# A nanobody against a HigB family toxin

A histidine on one of the target's helices stands out in this binding site, surrounded by aliphatic side chains, glutamates and lysines. The target is a type II toxin-antitoxin system HigB family toxin from Pseudomonadota, possibly a single domain of it, and the binder is a 121-residue nanobody.

Target sequence: MRLIGLGVLHEFCLKHAECKSWIECWISDVKASTWSSLNDLKLRYPSASILPDNIVIFNVKGNGYRLVVQVAIRAQTIAVTWAGTHAEYSRRKF

Starting nanobody: QVQLVETGGGSVQAGDSLTLSCAASERLSGFSAMGWYRQVPGKEREPVAALITSTNRKNYADSVEGRFTISRDNAKNTMYLRMSSLKPEDTAVYYCAALRPISDVRMDLYWGQGTQVTVSS

Backbone model:
């Protein structure tokens, strides 16, 4: 999958250095993957939430952080739109 | 190897101002993000301020917003933290940090050695 929005992840990893290794593994997984559906993504990341409009929310480092993306399966592209703490996520509308 | 060196720490009274400097051994434009952390003994290192180099966007911890300002001088390869209205709870070792993407996947995070800030009531 092609990955865009890396600047969001870089800012997130500077603010939350404890997430760096998880994010690097996630980037590696996404770039190596050719998911044919959101179900394939869910099989790889069972704790991810699938929302309307192809929005996917990943749990980073258990329940401490959230990573929000938009997935375009036909384009084989994932766009990172937001990353932050669980508390910050709970206050936002996605 | 990237080196980051903090200067400007010291002992001050509550309400005083202090400016920290972080000199980098390389161009600041080579980093995607830069920032400041602080650590009190026995506690985890916590973020204080961050700056995104491409957009100059700045972010602050809630406890320092309105009091601290992150900035940079690209010509001097130096990042700054201007701290005003200092409180005893701002007492910590302050570290500068910089993040460089080294590939599509890997990121290198560099740390300074730290500078002590002590705020007396």
């Amino acid at each position: 999958m092609r990955l865009i929005g890396l600047g969001v992840l870089h800012e997130f990893c500077l603010k939350h250095a404890e997430c760096k290794s998880w994010i690097e593994c996630w980037i590696s997984d996404v770039k190596a993957s050719t998911w044919s559906s959101l179900n394939d993504l869910k099989l790889r990341y069972p704790s991810a939430s699938i929302l309307p409009d192809n929005i996917v929310i990943f749990n980073v480092k258990g329940n401490g952080y959230r990573l929000v993306v938009q997935v375009a399966i036909r384009a084989q592209t994932i766009a990172v739109t937001w990353a932050g703490t669980h508390a910050e996520y709970s206050r936002r509308k996605f | 190897q990237v080196q980051l060196v903090e200067t400007g720490g010291g002992s001050v009274q509550a309400g005083d101002s202090l400016t920290l400097s972080c000199a980098a051994s390389e161009r600041l434009s080579g980093f995607s993000a830069m920032g400041w952390y602080r650590q009190v003994p026995g506690k985890e290192r916590e973020p204080v301020a961050a700056l995104i180099t491409s957009t100059n966007r700045k972010n602050y911890a809630d406890s320092v917003e309105g009091r601290f300002t992150i900035s940079r001088d690209n010509a001097k390869n130096t990042m700054y933290l201007r701290m005003s209205s200092l409180k005893p709870e701002d007492t910590a070792v302050y570290y500068c940090a910089a993040l460089r993407p080294i590939s599509d996947v890997r990121m290198d995070l560099y740390w300074g050695q730290g500078t002590q800030v002590t705020v007396s009531s």

All structures and outcomes here come from computer predictions, not measurements. Numbering runs sequentially along each chain, without an antibody scheme. Residues named below belong to the target if numbered 31 or lower, and otherwise to the binder. Each mutant is built on the running best and compared with it.

## Leu99→Val

In the binder's CDR3, Leu99 rests against the target's His10, Cys13 and Leu14. Does shortening it affect binding? It seems to: predicted binding improves, and this mutant becomes the running best.

Val99 keeps His10 and Leu14 but lets go of Cys13. Ala33 shifts from Leu14 to Glu11, Ala50 also meets Glu11, Ile52 reaches Gly7, and Asp104 loses its salt bridge to Lys31. A side chain branched near the backbone may seat better against this helix.

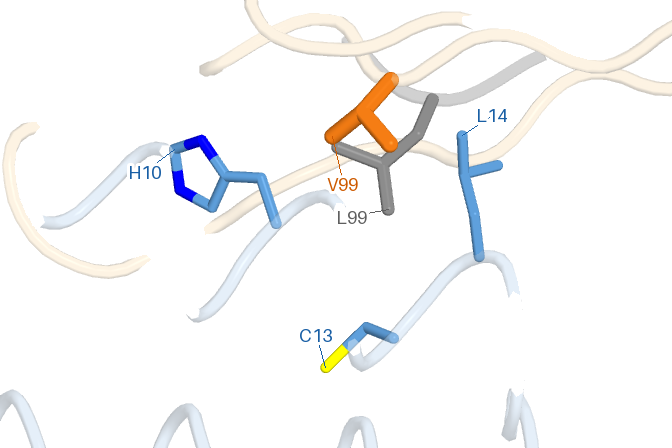
Leu99→Val beside target His10, Cys13 and Leu14, with the old side chain gray, the new one orange and target residues blue. The close-ups each come from a single predicted structure, whose polar contacts are dashed; some don't hold up in repeat predictions, and the text doesn't count them.

## Ala97→Val/Asp104→Tyr/Asp108→Glu

Within CDR3, Ala97 touches target Leu14, Asp104 lies against Lys31, and Asp108 has no lasting contact. How would you characterize the impact on the bound state? It is predicted to be stabilized, so all three edits join the running best.

Tyr104 hydrogen-bonds to the Leu3 backbone and lies against Ile27 and Lys31, as suits a ring with a polar tip. Val97 stays on Leu14, Glu108 grazes Lys20, and Asn59 loses its hydrogen bond to Glu11. Tyrosine is a plausible contributor, but no edit is isolated.

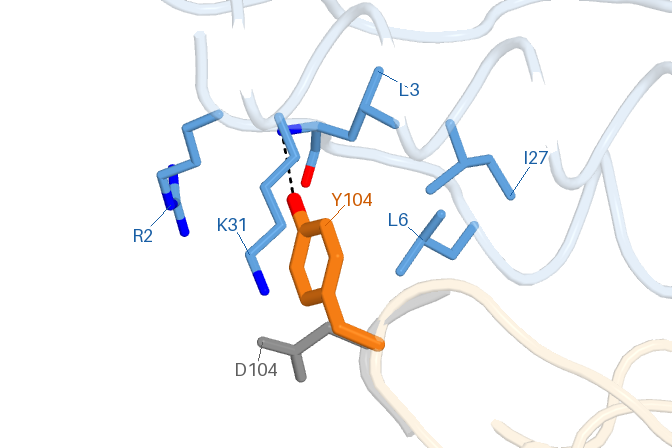
Asp104→Tyr with target Arg2, Leu3, Leu6, Ile27 and Lys31.

## Gly35→Ser/Tyr104→Trp

Gly35 in CDR1 just brushes target Leu14, while Tyr104 spans Leu3, Ile27 and Lys31. Is it true that these edits leave binding unaffected? No, predicted binding drops sharply.

The mutant has no reliable placement on the target. Both edits add bulk, but this pair alone cannot show which matters.

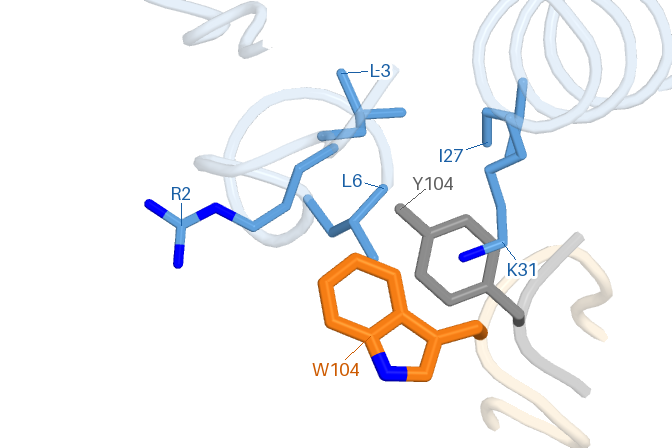
Tyr104→Trp with target Arg2, Leu3, Leu6, Ile27 and Lys31.

## Val105→Ala/Arg106→Gly

CDR3's Val105 contacts target Glu24, Ile27 and Ser28. Arg106 forms a salt bridge with Glu24, though it sits near the like-charged Lys20. Is this mutant a stronger or a weaker candidate? Weaker, by the prediction.

Ala105 keeps only Ile27 and Ser28, and Gly106 cannot form a salt bridge. Tyr104 trades Leu3 and Ile27 for Ser28 and backbone hydrogen bonds with Lys31. A looser hold on Glu24 probably contributes.

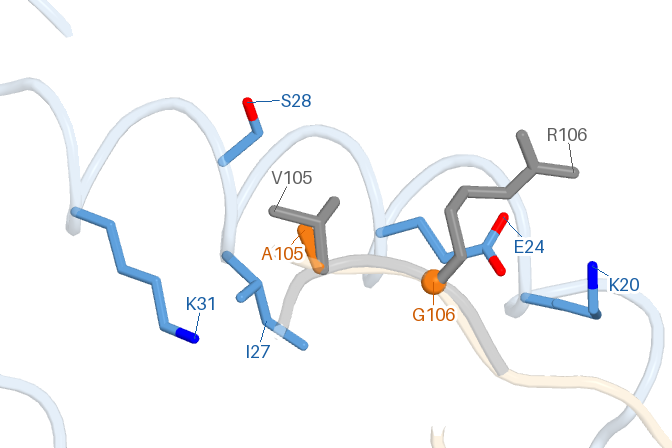
Val105→Ala/Arg106→Gly with target Lys20, Glu24, Ile27, Ser28 and Lys31.

## Tyr104→Gly/Val105→Ile/Leu109→Arg

Tyr104 and Val105 share target Ile27, and Leu109, further along CDR3, leans on Lys20. How is binding affected? Very negatively, in the prediction.

No dependable complex emerges. Removing the ring and putting a positive charge beside a lysine could both hurt, but their effects cannot be separated.

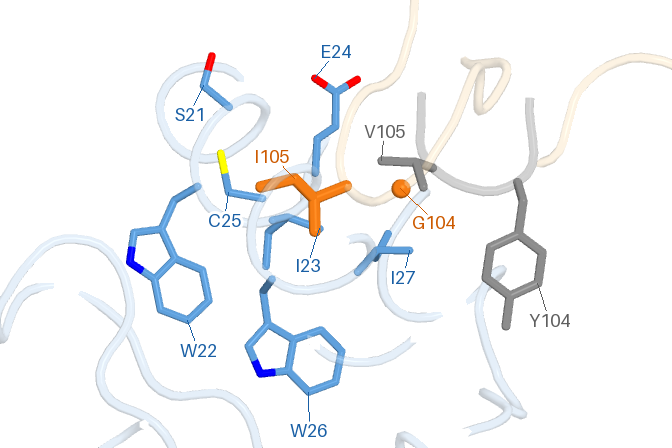
Val105→Ile and Tyr104→Gly, laid onto the earlier design's pose, with target Ser21 through Ile27.

## Met107→Ile

Met107 in CDR3 reaches target His10, Cys13 and Lys20, and its backbone hydrogen-bonds to Lys20 and Glu24. Does isoleucine here affect binding? It seems to: predicted binding weakens greatly.

The backbone bonds survive, but the side chain keeps only His10. Ala33 loses His10 and Glu11, and Pro47 loses Lys15. Methionine's long, flexible chain likely fits between the helices in a way that branched isoleucine cannot.

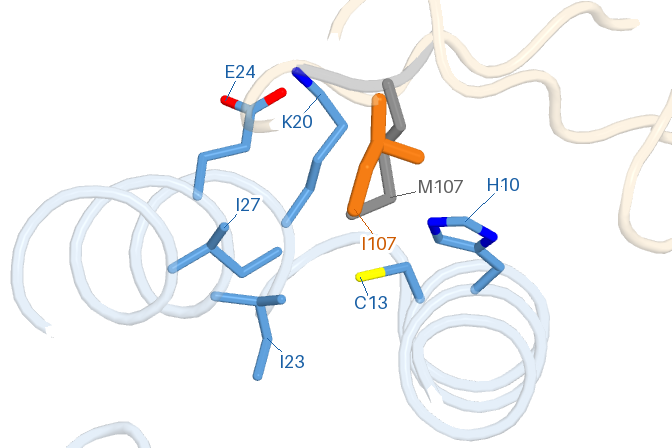
Met107→Ile with target His10, Cys13, Lys20, Ile23, Glu24 and Ile27.

## Ser32→Ala

Ser32 in CDR1 touches target His10 and hydrogen-bonds to it. What does removing its hydroxyl do to the bound state? The modelled stability is about the same, and the running best keeps serine.

Ala32 still touches His10, without the bond. Ala33 moves from His10 and Glu11 to Leu14, Ala50 leaves Glu11, and Tyr104 gains Leu6. The hydrogen bond appears dispensable, or these shifts offset its loss.

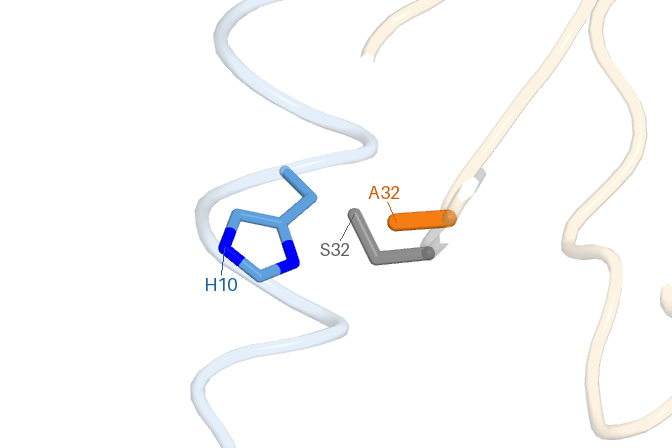
Ser32→Ala with target His10.

## Val99→His/Val105→Gln/Arg106→Ser

Val99 sits against target His10 and Leu14, Val105 against Glu24, Ile27 and Ser28, and Arg106 pairs with Glu24. Would binding be unaffected? No, it is predicted to fall steeply.

The binder's position becomes uncertain. Two greasy side chains turn polar and a charge partner disappears, any of which might be responsible.

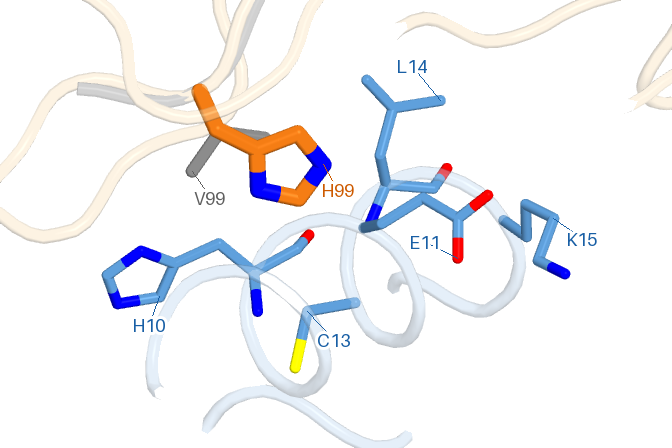
Val99→His, laid onto the earlier design's pose, with target His10, Glu11, Cys13, Leu14 and Lys15.

## Tyr104→Trp

Tyr104 bonds to the target's Leu3 backbone and contacts Ile27 and Lys31. Does tryptophan alone make a stronger or a weaker candidate? A much weaker one, as modelled.

Trp104 retains only Lys31, so this edit is harmful even without Gly35→Ser. The site seems to favor tyrosine's shape and hydroxyl over aromatic bulk as such.

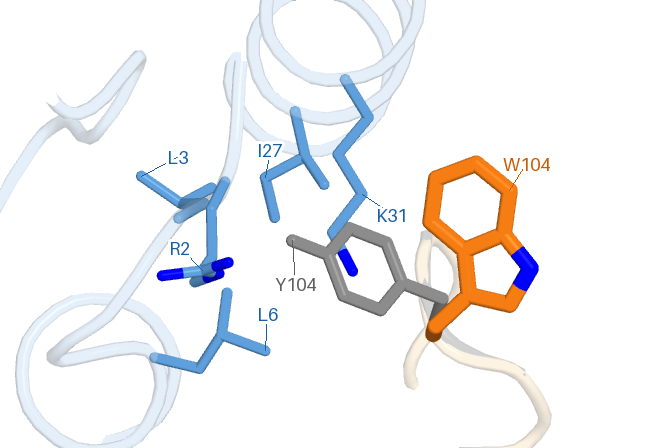
Tyr104→Trp with target Arg2, Leu3, Leu6, Ile27 and Lys31.

## Leu109→Pro

Leu109 lies along target Lys20. How does proline affect binding? The predicted effect is strongly negative.

No trustworthy bound arrangement is found. Proline restricts the backbone and removes its amide hydrogen, so it may distort CDR3 as well as give up leucine's reach.

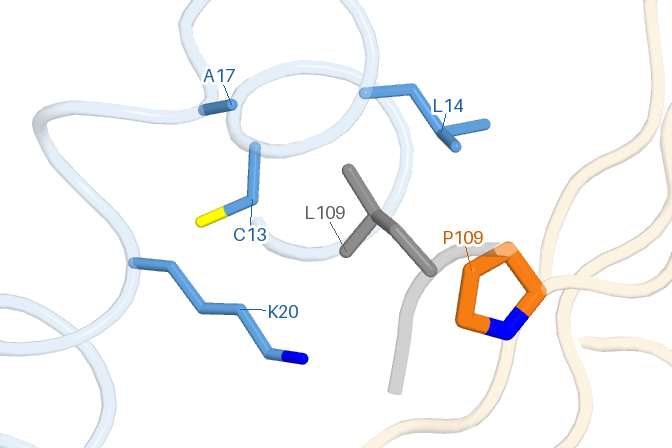
Leu109→Pro with target Cys13, Leu14, Ala17 and Lys20.

## Gly35→Ser

Gly35 makes only glancing contact with target Leu14. Does serine alone affect binding? It seems to: computed binding weakens severely.

Ser35 still just skims Leu14, while Asn59 regains its bond to Glu11, Tyr104 meets Leu6 and Leu109 meets Leu14. These contacts don't explain the decline. Perhaps the binder's own fold needs glycine here.

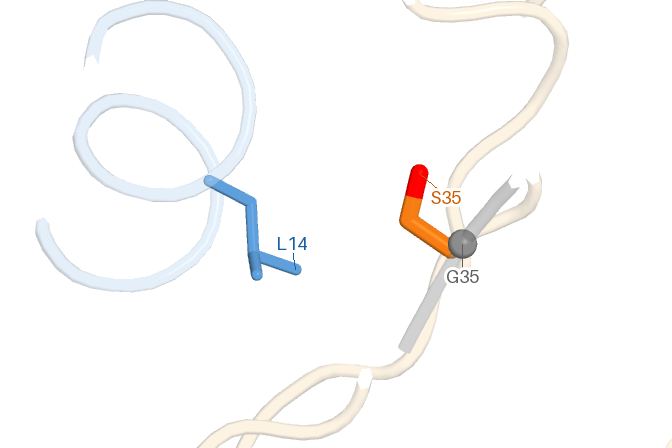
Gly35→Ser with target Leu14.

## Asn59→Thr/Tyr104→Met/Glu108→Met

Asn59 in CDR2 brushes target Glu11 and Lys15, Tyr104 spans Leu3, Ile27 and Lys31, and Glu108 grazes Lys20. What happens to the bound state? It is predicted to be destabilized.

Thr59 hydrogen-bonds to Glu11, but Met104 holds only Lys31 and Met108 finds no stable partner. Losing Leu3 and Ile27 echoes the tryptophan mutant and may outweigh the new bond.

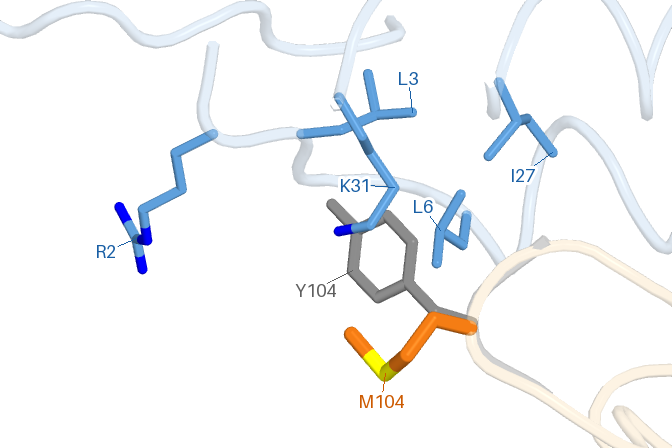
Tyr104→Met with target Arg2, Leu3, Leu6, Ile27 and Lys31.

## Asn59→Phe/Val105→Ile/Leu109→Phe

Asn59 lightly touches target Glu11 and Lys15, Val105 contacts Glu24, Ile27 and Ser28, and Leu109 meets Lys20. Is it true that enlarging all three changes nothing? No, predicted binding drops a long way.

Phe59 presses against Glu11 and Lys15, Ile105 keeps valine's partners, and Phe109 spreads over Cys13, Leu14, Ala17 and Lys20. Tyr104 gains Leu6, but Tyr37 loses Lys15, Ala50 loses Glu11 and Ile52 loses Gly7. The added bulk may nudge the binder off this helix, though no single edit can be blamed.

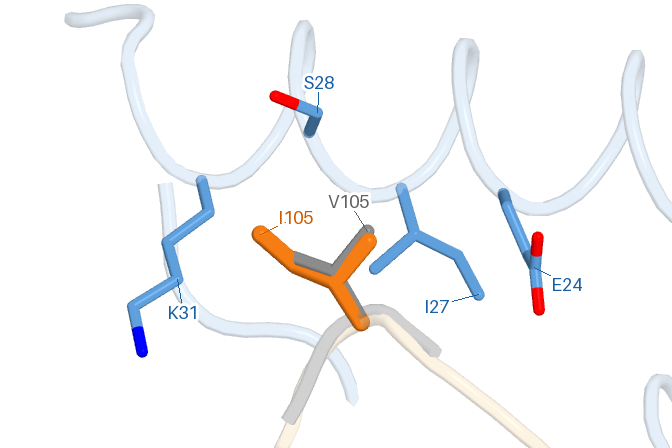
Val105→Ile with target Glu24, Ile27, Ser28 and Lys31.

## Asn59→Gln/Val105→Asn/Arg106→Asn

Asn59 sits at the fringe of target Glu11 and Lys15, while Val105 covers Ile27 and Ser28 and shares Glu24 with Arg106. Is this a stronger or a weaker candidate? Far weaker, the prediction suggests.

The complex cannot be modelled with any certainty. Asparagines offer neither valine's nonpolar surface nor arginine's charge, a possible cause, although Gln59 may also matter.

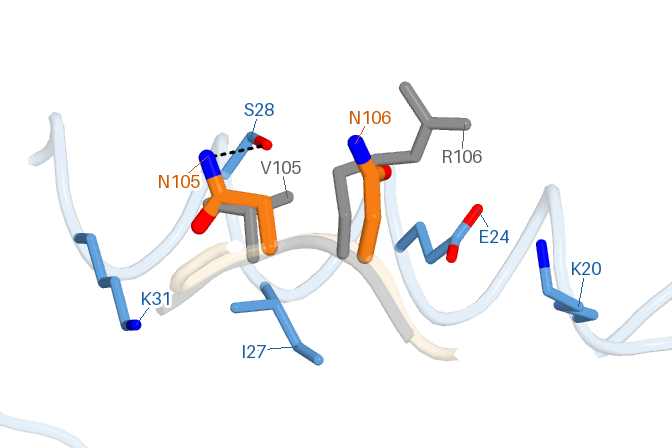
Val105→Asn/Arg106→Asn with target Lys20, Glu24, Ile27, Ser28 and Lys31.

## Val99→Ile/Tyr104→Asp/Glu108→Asp

Val99 contacts target His10 and Leu14, Tyr104 reaches Leu3, Ile27 and Lys31, and Glu108 brushes Lys20. How is binding affected when 99 grows and the starting aspartates return? Negatively, in the prediction.

Ile99 adds Cys13, Asp104 forms a salt bridge with Lys31, and Asp108 has no regular partner. Arg57 and Asn59 engage Glu11, Ala50 leaves it, and Ala33 swaps His10 and Glu11 for Leu14. The new salt bridges apparently do not make up for tyrosine, though the edits remain entangled.

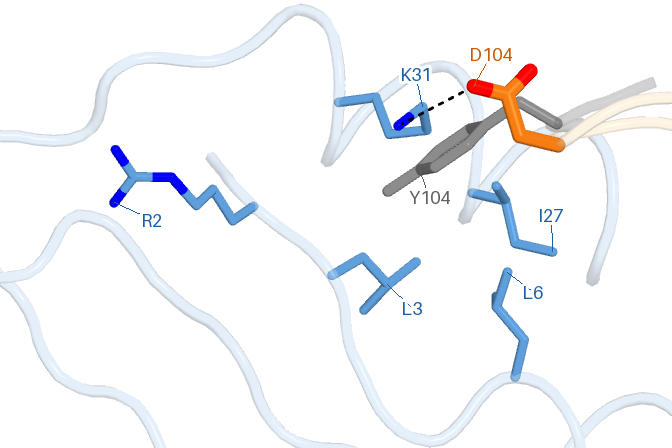
Tyr104→Asp with target Arg2, Leu3, Leu6, Ile27 and Lys31.

## Pro101→His/Arg106→Lys

Pro101 in CDR3 rests on target His10, and Arg106 pairs with Glu24. Do these edits affect binding? They seem to: predicted binding weakens substantially.

His101 still meets His10, but Lys106 hardly reaches Glu24. Tyr104 gains Leu6 and Met107 gains Ile23, while Ala33, Ala50 and Ile52 lose His10, Glu11 and Gly7 respectively. Positive charge alone does not preserve the salt bridge, and losing proline may also loosen the loop.

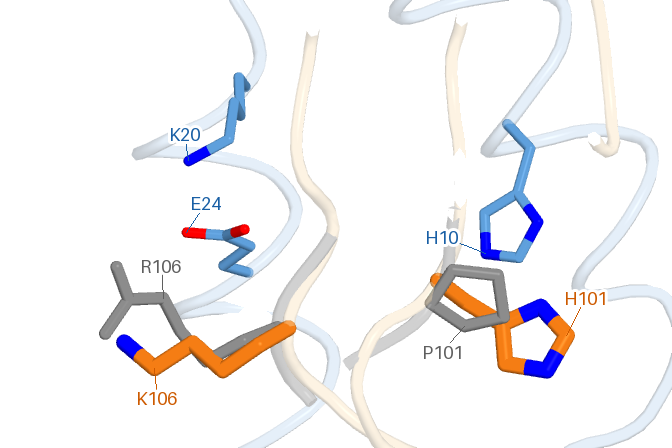
Arg106→Lys and Pro101→His with target His10, Lys20 and Glu24.

## Ser32→Glu/Val99→Ile

Ser32 hydrogen-bonds to target His10, and Val99 contacts His10 and Leu14. How would you characterize the impact on the bound state? It is predicted to be stabilized, and this mutant becomes the running best.

Glu32 keeps the bond to His10, and Ile99 adds Cys13. Framework Tyr37 gains hydrogen bonds to the His16 and Ala17 backbone, and Arg57 forms a salt bridge with Glu11. Ala33 loses His10 and Glu11, and Ala50 loses Glu11. A carboxylate suits histidine, and isoleucine combines valine's branching with more reach, but neither edit is tested alone.

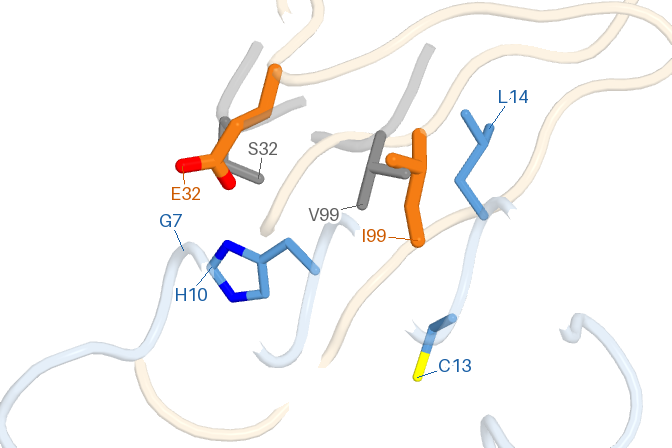
Val99→Ile and Ser32→Glu with target Gly7, His10, Cys13 and Leu14.

## The overall best

The best design differs from the start by Ser32→Glu/Ala97→Val/Leu99→Ile/Asp104→Tyr/Asp108→Glu. It is predicted to bind far better, with a confidently modelled interface.

Final nanobody: QVQLVETGGGSVQAGDSLTLSCAASERLSGFEAMGWYRQVPGKEREPVAALITSTNRKNYADSVEGRFTISRDNAKNTMYLRMSSLKPEDTAVYYCVAIRPISYVRMELYWGQGTQVTVSS

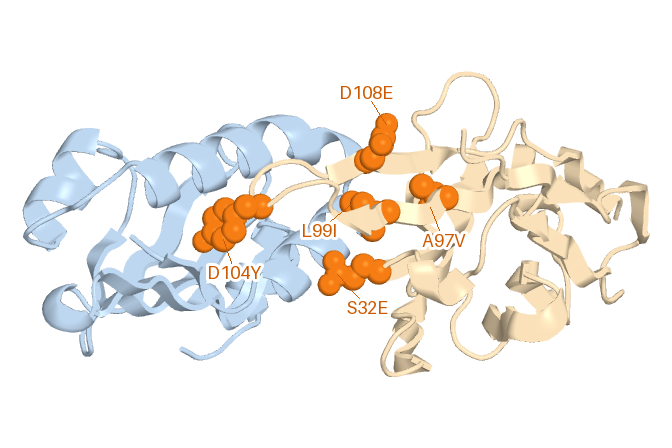
The whole final complex, with the target pale blue, the binder pale orange and side chains that differ from the start as orange spheres.

## What this target wants

Around the target's His10, Cys13 and Leu14, the predictions favor nonpolar cover: valine or isoleucine at binder position 99 and flexible Met107, supported by Val97 and Pro101. Glu32 partners His10, although serine and alanine perform alike there. Tyr37 bonds to the backbone from Leu14 to Ala17, and Arg57 and Asn59 meet Glu11.

Across the rest of the site, they favor Tyr104 linking the Leu3 backbone with Ile27 and Lys31, compact Val105 over Ile27 and Ser28, Arg106 paired with Glu24, and Leu109 beside Lys20. The evidence for 105 and 106 comes only from combined edits.

The clearest edits to avoid are Gly35→Ser, Tyr104→Trp, Met107→Ile and Leu109→Pro, each predicted to be very damaging alone. Mutants with polar residues at 105 or phenylalanines at 59 and 109 also fare poorly, so a larger contact area is no guarantee of better predicted binding.